Substitutions in a minibinder against a Suillineae cupin

The target was a Cupin 2 conserved barrel domain-containing protein from Suillineae.

Target sequence: MSSNLPPVLPGPRRIVTSHDSDGKAVVSVDGTVHSSVMIEGFNGHRTGKFWASTDGLPTNDNNCSEDGGARQVGDLGLFASNAANFIYSDLGPGVRTPMHRTPSIDYNILIHGELILITDDGTETHLKNAGDVVIQKGTNHAWRNPGKEWTRWATVLVDAKPAVVNGQELGWFLEMDK

Starting minibinder: GPGRIDRAEFKRRTREINEEFAAGLREDARRNPRNSPASVAEQRRLARELIRRLREALDEYEP

The two are predicted to dock like this:
Amino acid sequence: MSSNLPPVLPGPRRIVTSHDSDGKAVVSVDGTVHSSVMIEGFNGHRTGKFWASTDGLPTNDNNCSEDGGARQVGDLGLFASNAANFIYSDLGPGVRTPMHRTPSIDYNILIHGELILITDDGTETHLKNAGDVVIQKGTNHAWRNPGKEWTRWATVLVDAKPAVVNGQELGWFLEMDK
Amino acid sequence: GPGRIDRAEFKRRTREINEEFAAGLREDARRNPRNSPASVAEQRRLARELIRRLREALDEYEP
């Protein structure tokens, strides 16, 4: 599909802190988070994992020796019940994601490039500046990269009660398009 | 291939496929501990099947 993509962006640095035996703050992980293709065959959309807390809120991750970046999150790496999942996404030039919805509240911050948010009403909202933010309140949406380079943004998806409209829960949804 | 499907049928199939995926996730949650190797494998299987079926529906859709 997107076989003429530019080279993949270098992964960001991820630093995780912890405590030594005396309770002093230390750096326990310092490395690069590489992306991988999110959906097999769809090379224009890549994600990388920073950390998934999967034990609800409040999490016990401050007392856990696991690297939360190695945890698997089952809904295509986006959402799981009782999870707060922190990822980044890279989208190739001209690439559009499918329309999708998860029963989560999502905090999105643009890091590099430009990004278009597409909502069910057909509106396209253009994010032009690093630091632009989108809050997804369990809404059905797609992303499109209008630019000539890879775009990157970070997302935290926090498990949430699904939106209810006219008595109907608006839960998981994914629709492919051409 | 087989007859083309219209927009209404495409939307109906898409909804059905998503509902079945969600049901599969609930069944996995009943059967397996959270984040167990069995649950991780099952969720990956369900996700692959979801994508495959959605692509099939899209391929049959001809506006």

All structures and outcomes described here were predicted by a model, not measured in an experiment.

The first variant combined N18R and R44Y. N18, in the binder's first helix, had touched target W172, F173 and L174, hydrogen bonding to W172 and the L174 backbone. R44, in the second helix, had hydrogen bonded to target Q72. The variant was a far poorer predicted binder, so the starting design remained the parent sequence. It could not be placed reliably on the target, and neither substitution could be singled out as the cause.

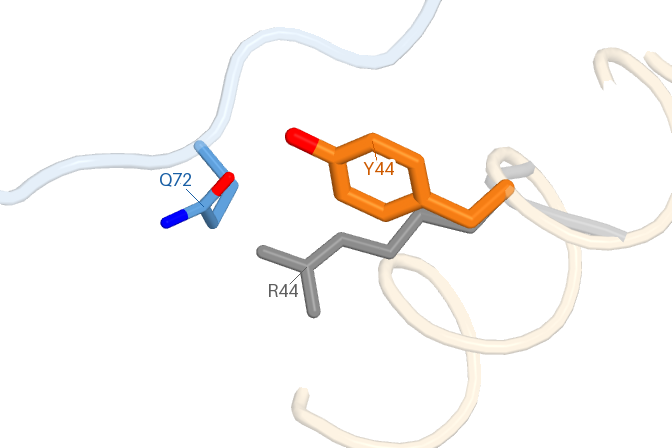
R44Y near target Q72, with the variant overlaid on the earlier pose, the old side chain gray, the new one orange and target residues blue. The close-ups each come from a single predicted structure, whose polar contacts are dashed; the discussion ignores those that don't recur across predictions.

F10W and P33A came next. Binder F10, in the first helix, had rested against target E175, while P33, in the loop between the helices, had no lasting contact. The modelled interaction got stronger, and both substitutions entered the parent sequence. W10 still lay against E175, and A33 remained out of contact. Binder N35 gained hydrogen bonds to the backbones of target T54 and S81, and binder R44 to that of V73, although N18 lost some contacts. A larger ring or a more flexible loop may have helped.

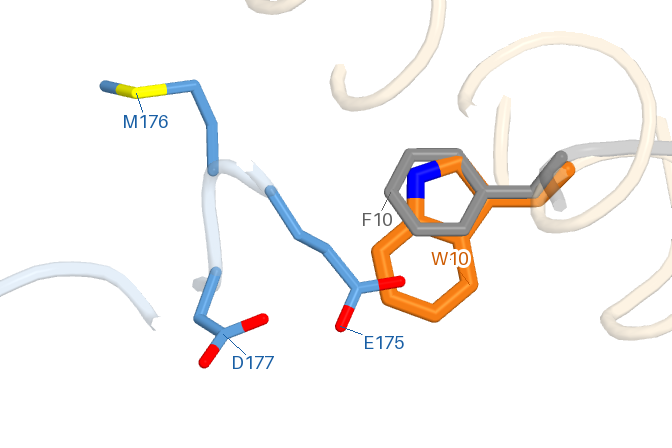
F10W beside target E175, M176 and D177.

L50F and L54M altered the second helix, where L50 had touched target W172 and L174, and L54 had touched L174 and M176. Together they were predicted to destabilize the complex greatly, and both were dropped. F50 kept only L174 and M54 only M176, while binder T14 left target F173. Despite new contacts farther along the helix, the leucines probably fitted this hydrophobic patch better.

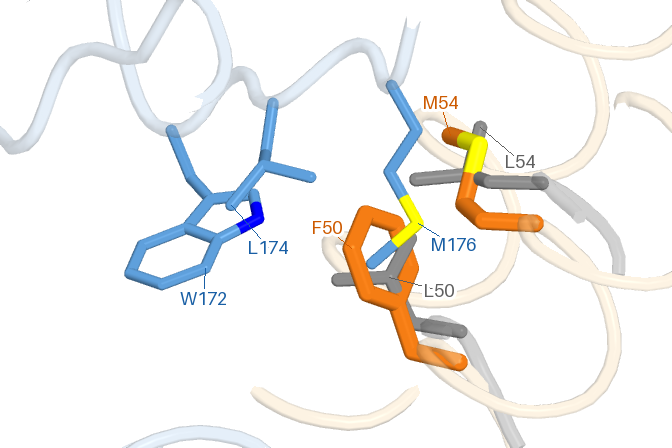
L50F and L54M with target W172, L174 and M176.

A22Q lengthened a first-helix residue that had made no consistent contact. This variant was a better predicted binder and became the parent sequence. Q22 lay against target W172 and hydrogen bonded to its backbone. Glutamine apparently supplied both the reach and the polar tip that alanine lacked.

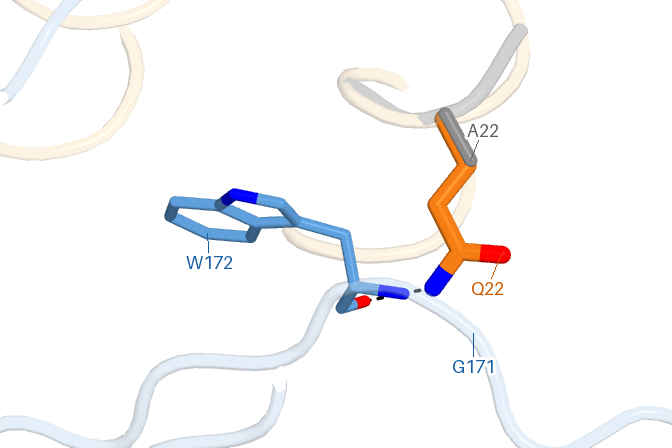
A22Q next to target G171 and W172.

F21L changed the neighboring binder residue, whose ring had packed against target W172. The substitution was predicted to impair binding severely and was not kept. No dependable pose emerged, which suggested that leucine could not stand in for a broad aromatic face.

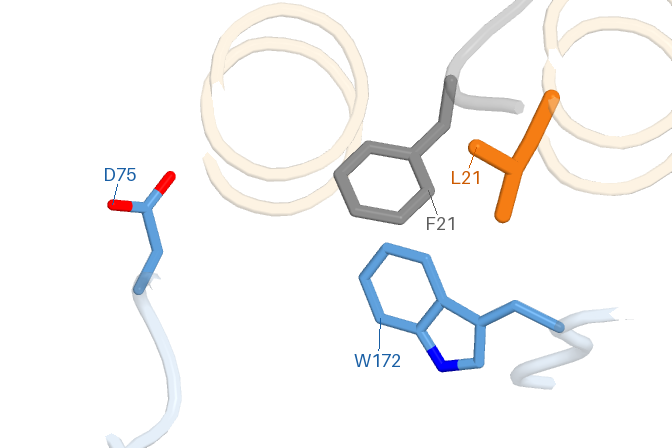
F21L near target D75 and W172.

In R44L, leucine replaced the binder arginine that had hydrogen bonded to target Q72 and lain against G74. The variant was far inferior by the score, and arginine stayed. L44 still touched G74 but could not hydrogen bond through its side chain. Binder V40 also lost target Q72, and binder A47 lost D75, so arginine probably helped hold this part of the helix against the target loop.

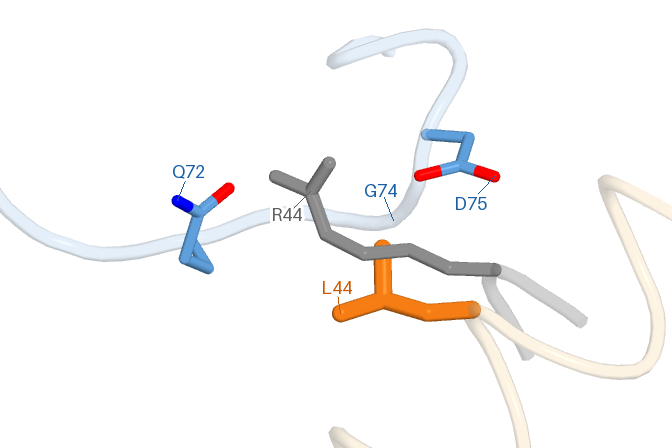
R44L alongside target Q72, G74 and D75.

A47R enlarged a second-helix residue that had sat against target D75. The modelled interaction got much weaker, leaving the parent sequence unchanged. R47 touched target L76 instead of pairing with the acidic D75, and binder N35 lost its contacts with T54 and S81. The long side chain may have shifted the binder where the fit was close.

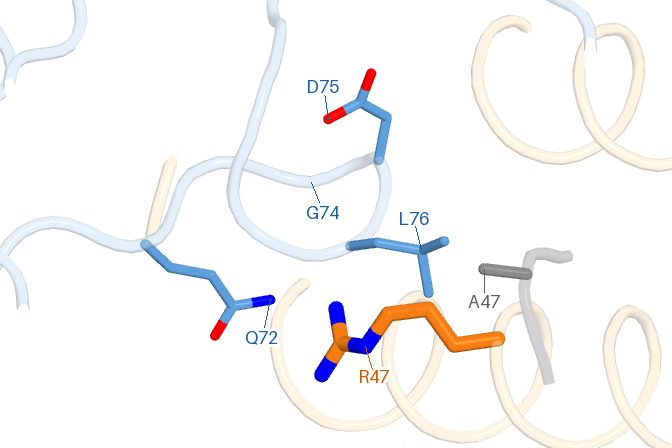
A47R with target Q72, G74, D75 and L76.

F21Y added a hydroxyl to the binder ring that had met target W172. It gave a much poorer predicted binder and was set aside. Y21 kept W172 and hydrogen bonded to target D75, but binder R34 lost N82 and binder N35 lost T54. Accommodating the hydroxyl may have displaced the binder's loop, costing more than the new bond offered.

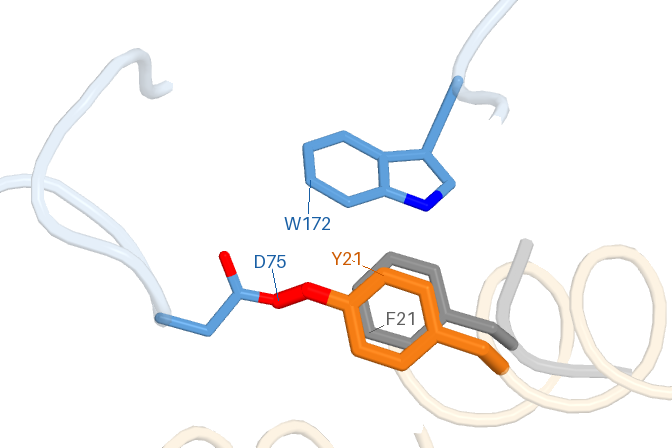
F21Y beside target D75 and W172.

F21I put a branched aliphatic side chain in place of the same ring against target W172. Predicted binding was badly impaired, and F21 was retained. As with leucine, the model found no reliable placement. The three replacements suggested that this site favored an aromatic ring without a polar tip.

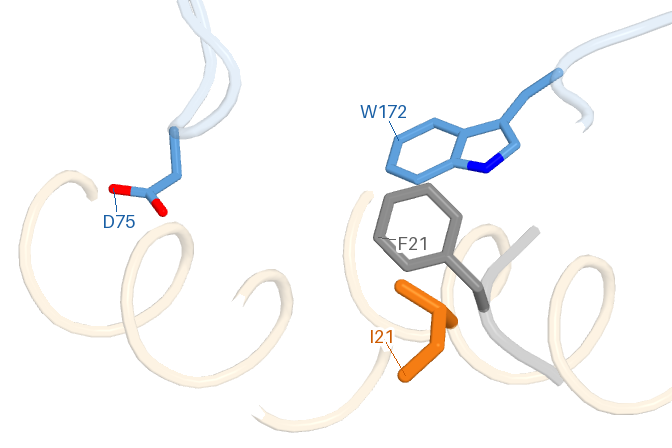
F21I close to target D75 and W172.

R44Y was then tried alone, again removing the binder arginine that had engaged target Q72 and G74. It was predicted to destabilize the complex sharply and was not carried forward. The pose was again uncertain. Tyrosine alone could thus account for the first variant's outcome, leaving the effect of N18R unknown. Like leucine, it lacked arginine's charge and flexible reach.

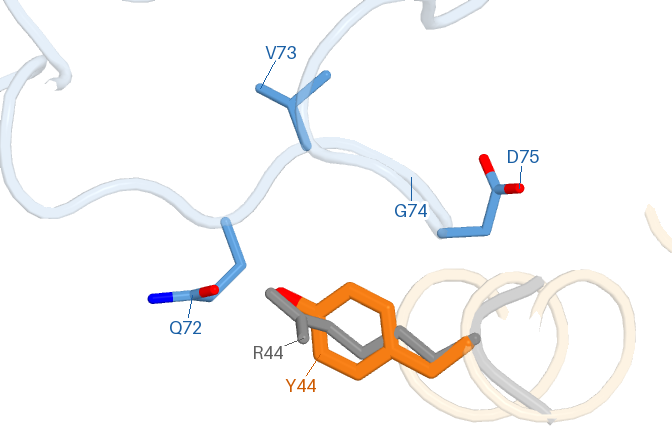
R44Y overlaid on the earlier pose, with target Q72, V73, G74 and D75.

Q43N shortened a second-helix side chain that had touched target G74. The modelled interaction was essentially unchanged, and the parent sequence kept glutamine. N43 still reached G74, although binder R34 lost target S81. Either amide seemed adequate here.

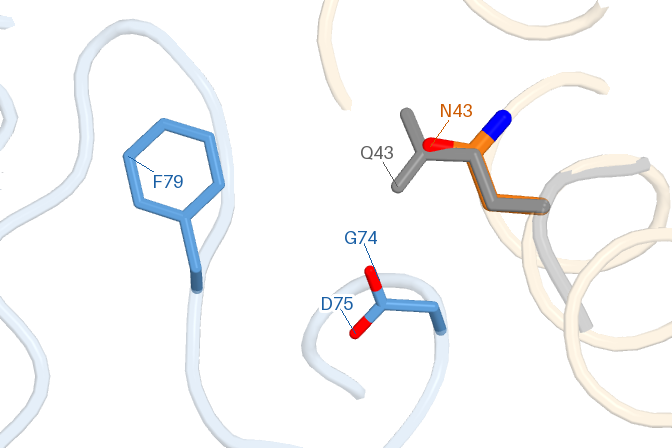
Q43N near target G74, D75 and F79.

Q22I replaced the binder glutamine that had packed against target W172 and bonded to its backbone. By the score this variant was greatly inferior, so Q22 stayed. I22 touched W172 without the hydrogen bond. Binder N18 regained contacts with W172 and L174, but the binder's loop lost target N82 and T54. Together with A22Q, this suggested that the position benefited from a polar group and not merely from bulk.

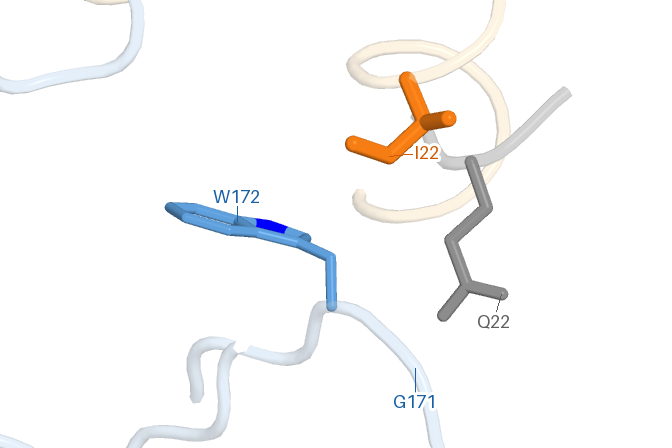
Q22I with target G171 and W172.

N35S and A47G each shrank a binder residue. N35 had rested on target T54 and hydrogen bonded to the T54 and S81 backbones, while A47 had touched D75. The pair was predicted to impair binding heavily and was discarded. S35 only grazed T54, and G47 made no stable contact. Serine was probably too short, and glycine tends to loosen helices, but their effects could not be separated.

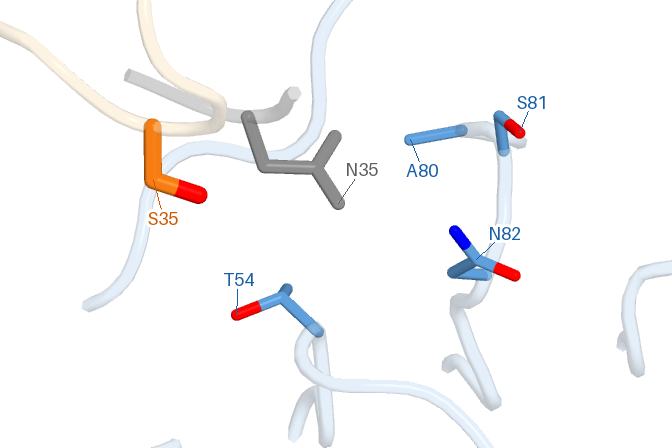
N35S among target T54, A80, S81 and N82.

R34D reversed the charge of a binder loop residue that had leaned on target S81 and N82. The substitution was predicted to stabilize the complex and joined the parent sequence. D34 hydrogen bonded to N82. A short carboxylate can accept a hydrogen bond from asparagine, which may have served better than arginine's less specific contact.

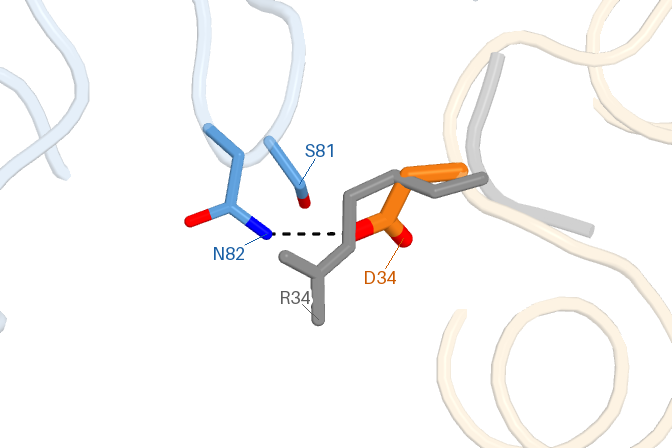
R34D beside target S81 and N82.

V40A trimmed a second-helix residue that had packed against target Q72. The modelled interaction became far weaker, and valine was kept. A40 still touched Q72, but binder R44 lost its hydrogen bond to the target V73 backbone. Valine's bulk may have helped position the helix, though the contacts only partly explained so large an effect.

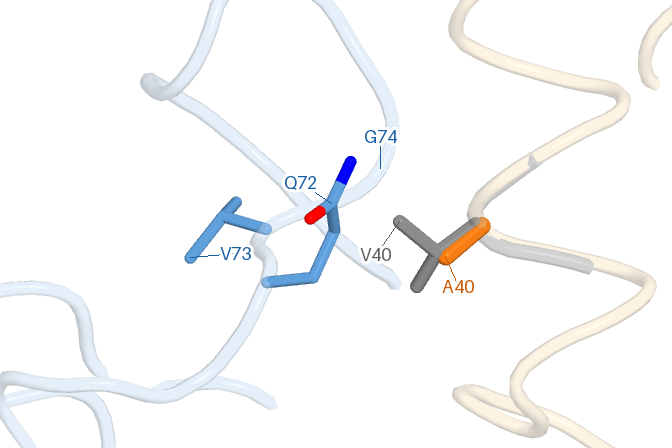
V40A with target Q72, V73 and G74.

The best design carried F10W, A22Q, P33A and R34D. It was a far better predicted binder than the starting design, and its interface was modelled with confidence.

Final minibinder: GPGRIDRAEWKRRTREINEEFQAGLREDARRNADNSPASVAEQRRLARELIRRLREALDEYEP

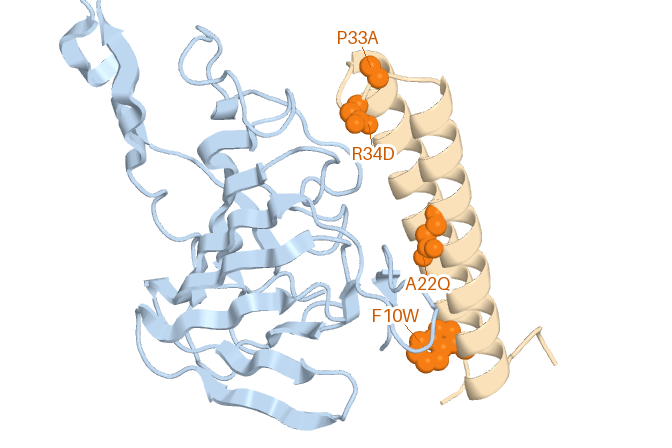
The final complex, with the target pale blue, the binder pale orange and side chains that differ from the start as orange spheres.

The predictions favored a binder that gripped three parts of the target. Along target W172 to M176, they favored phenylalanine at binder position 21, a hydrogen-bonding glutamine at 22, and leucines at 50 and 54, which were tested only together. Binder N18 bonded to the L174 backbone, and W10, K11 and T14 met E175, with K11 forming a salt bridge, though none of these was tested alone. Against target Q72 to L76, the predictions favored valine at binder position 40, arginine at 44 and a small alanine at 47, while 43 accepted either amide. Near target T54, S81 and N82, they favored aspartate at binder position 34, with N35 supplying hydrogen bonds to the target backbone.

The changes to avoid, by these predictions, were aliphatic residues or tyrosine at 21, isoleucine at 22, alanine at 40, leucine or tyrosine at 44, arginine at 47, and the paired changes L50F with L54M and N35S with A47G. Several poorer variants gained a local contact while the binder's loop lost its hold, so a new contact was best judged against the whole interface.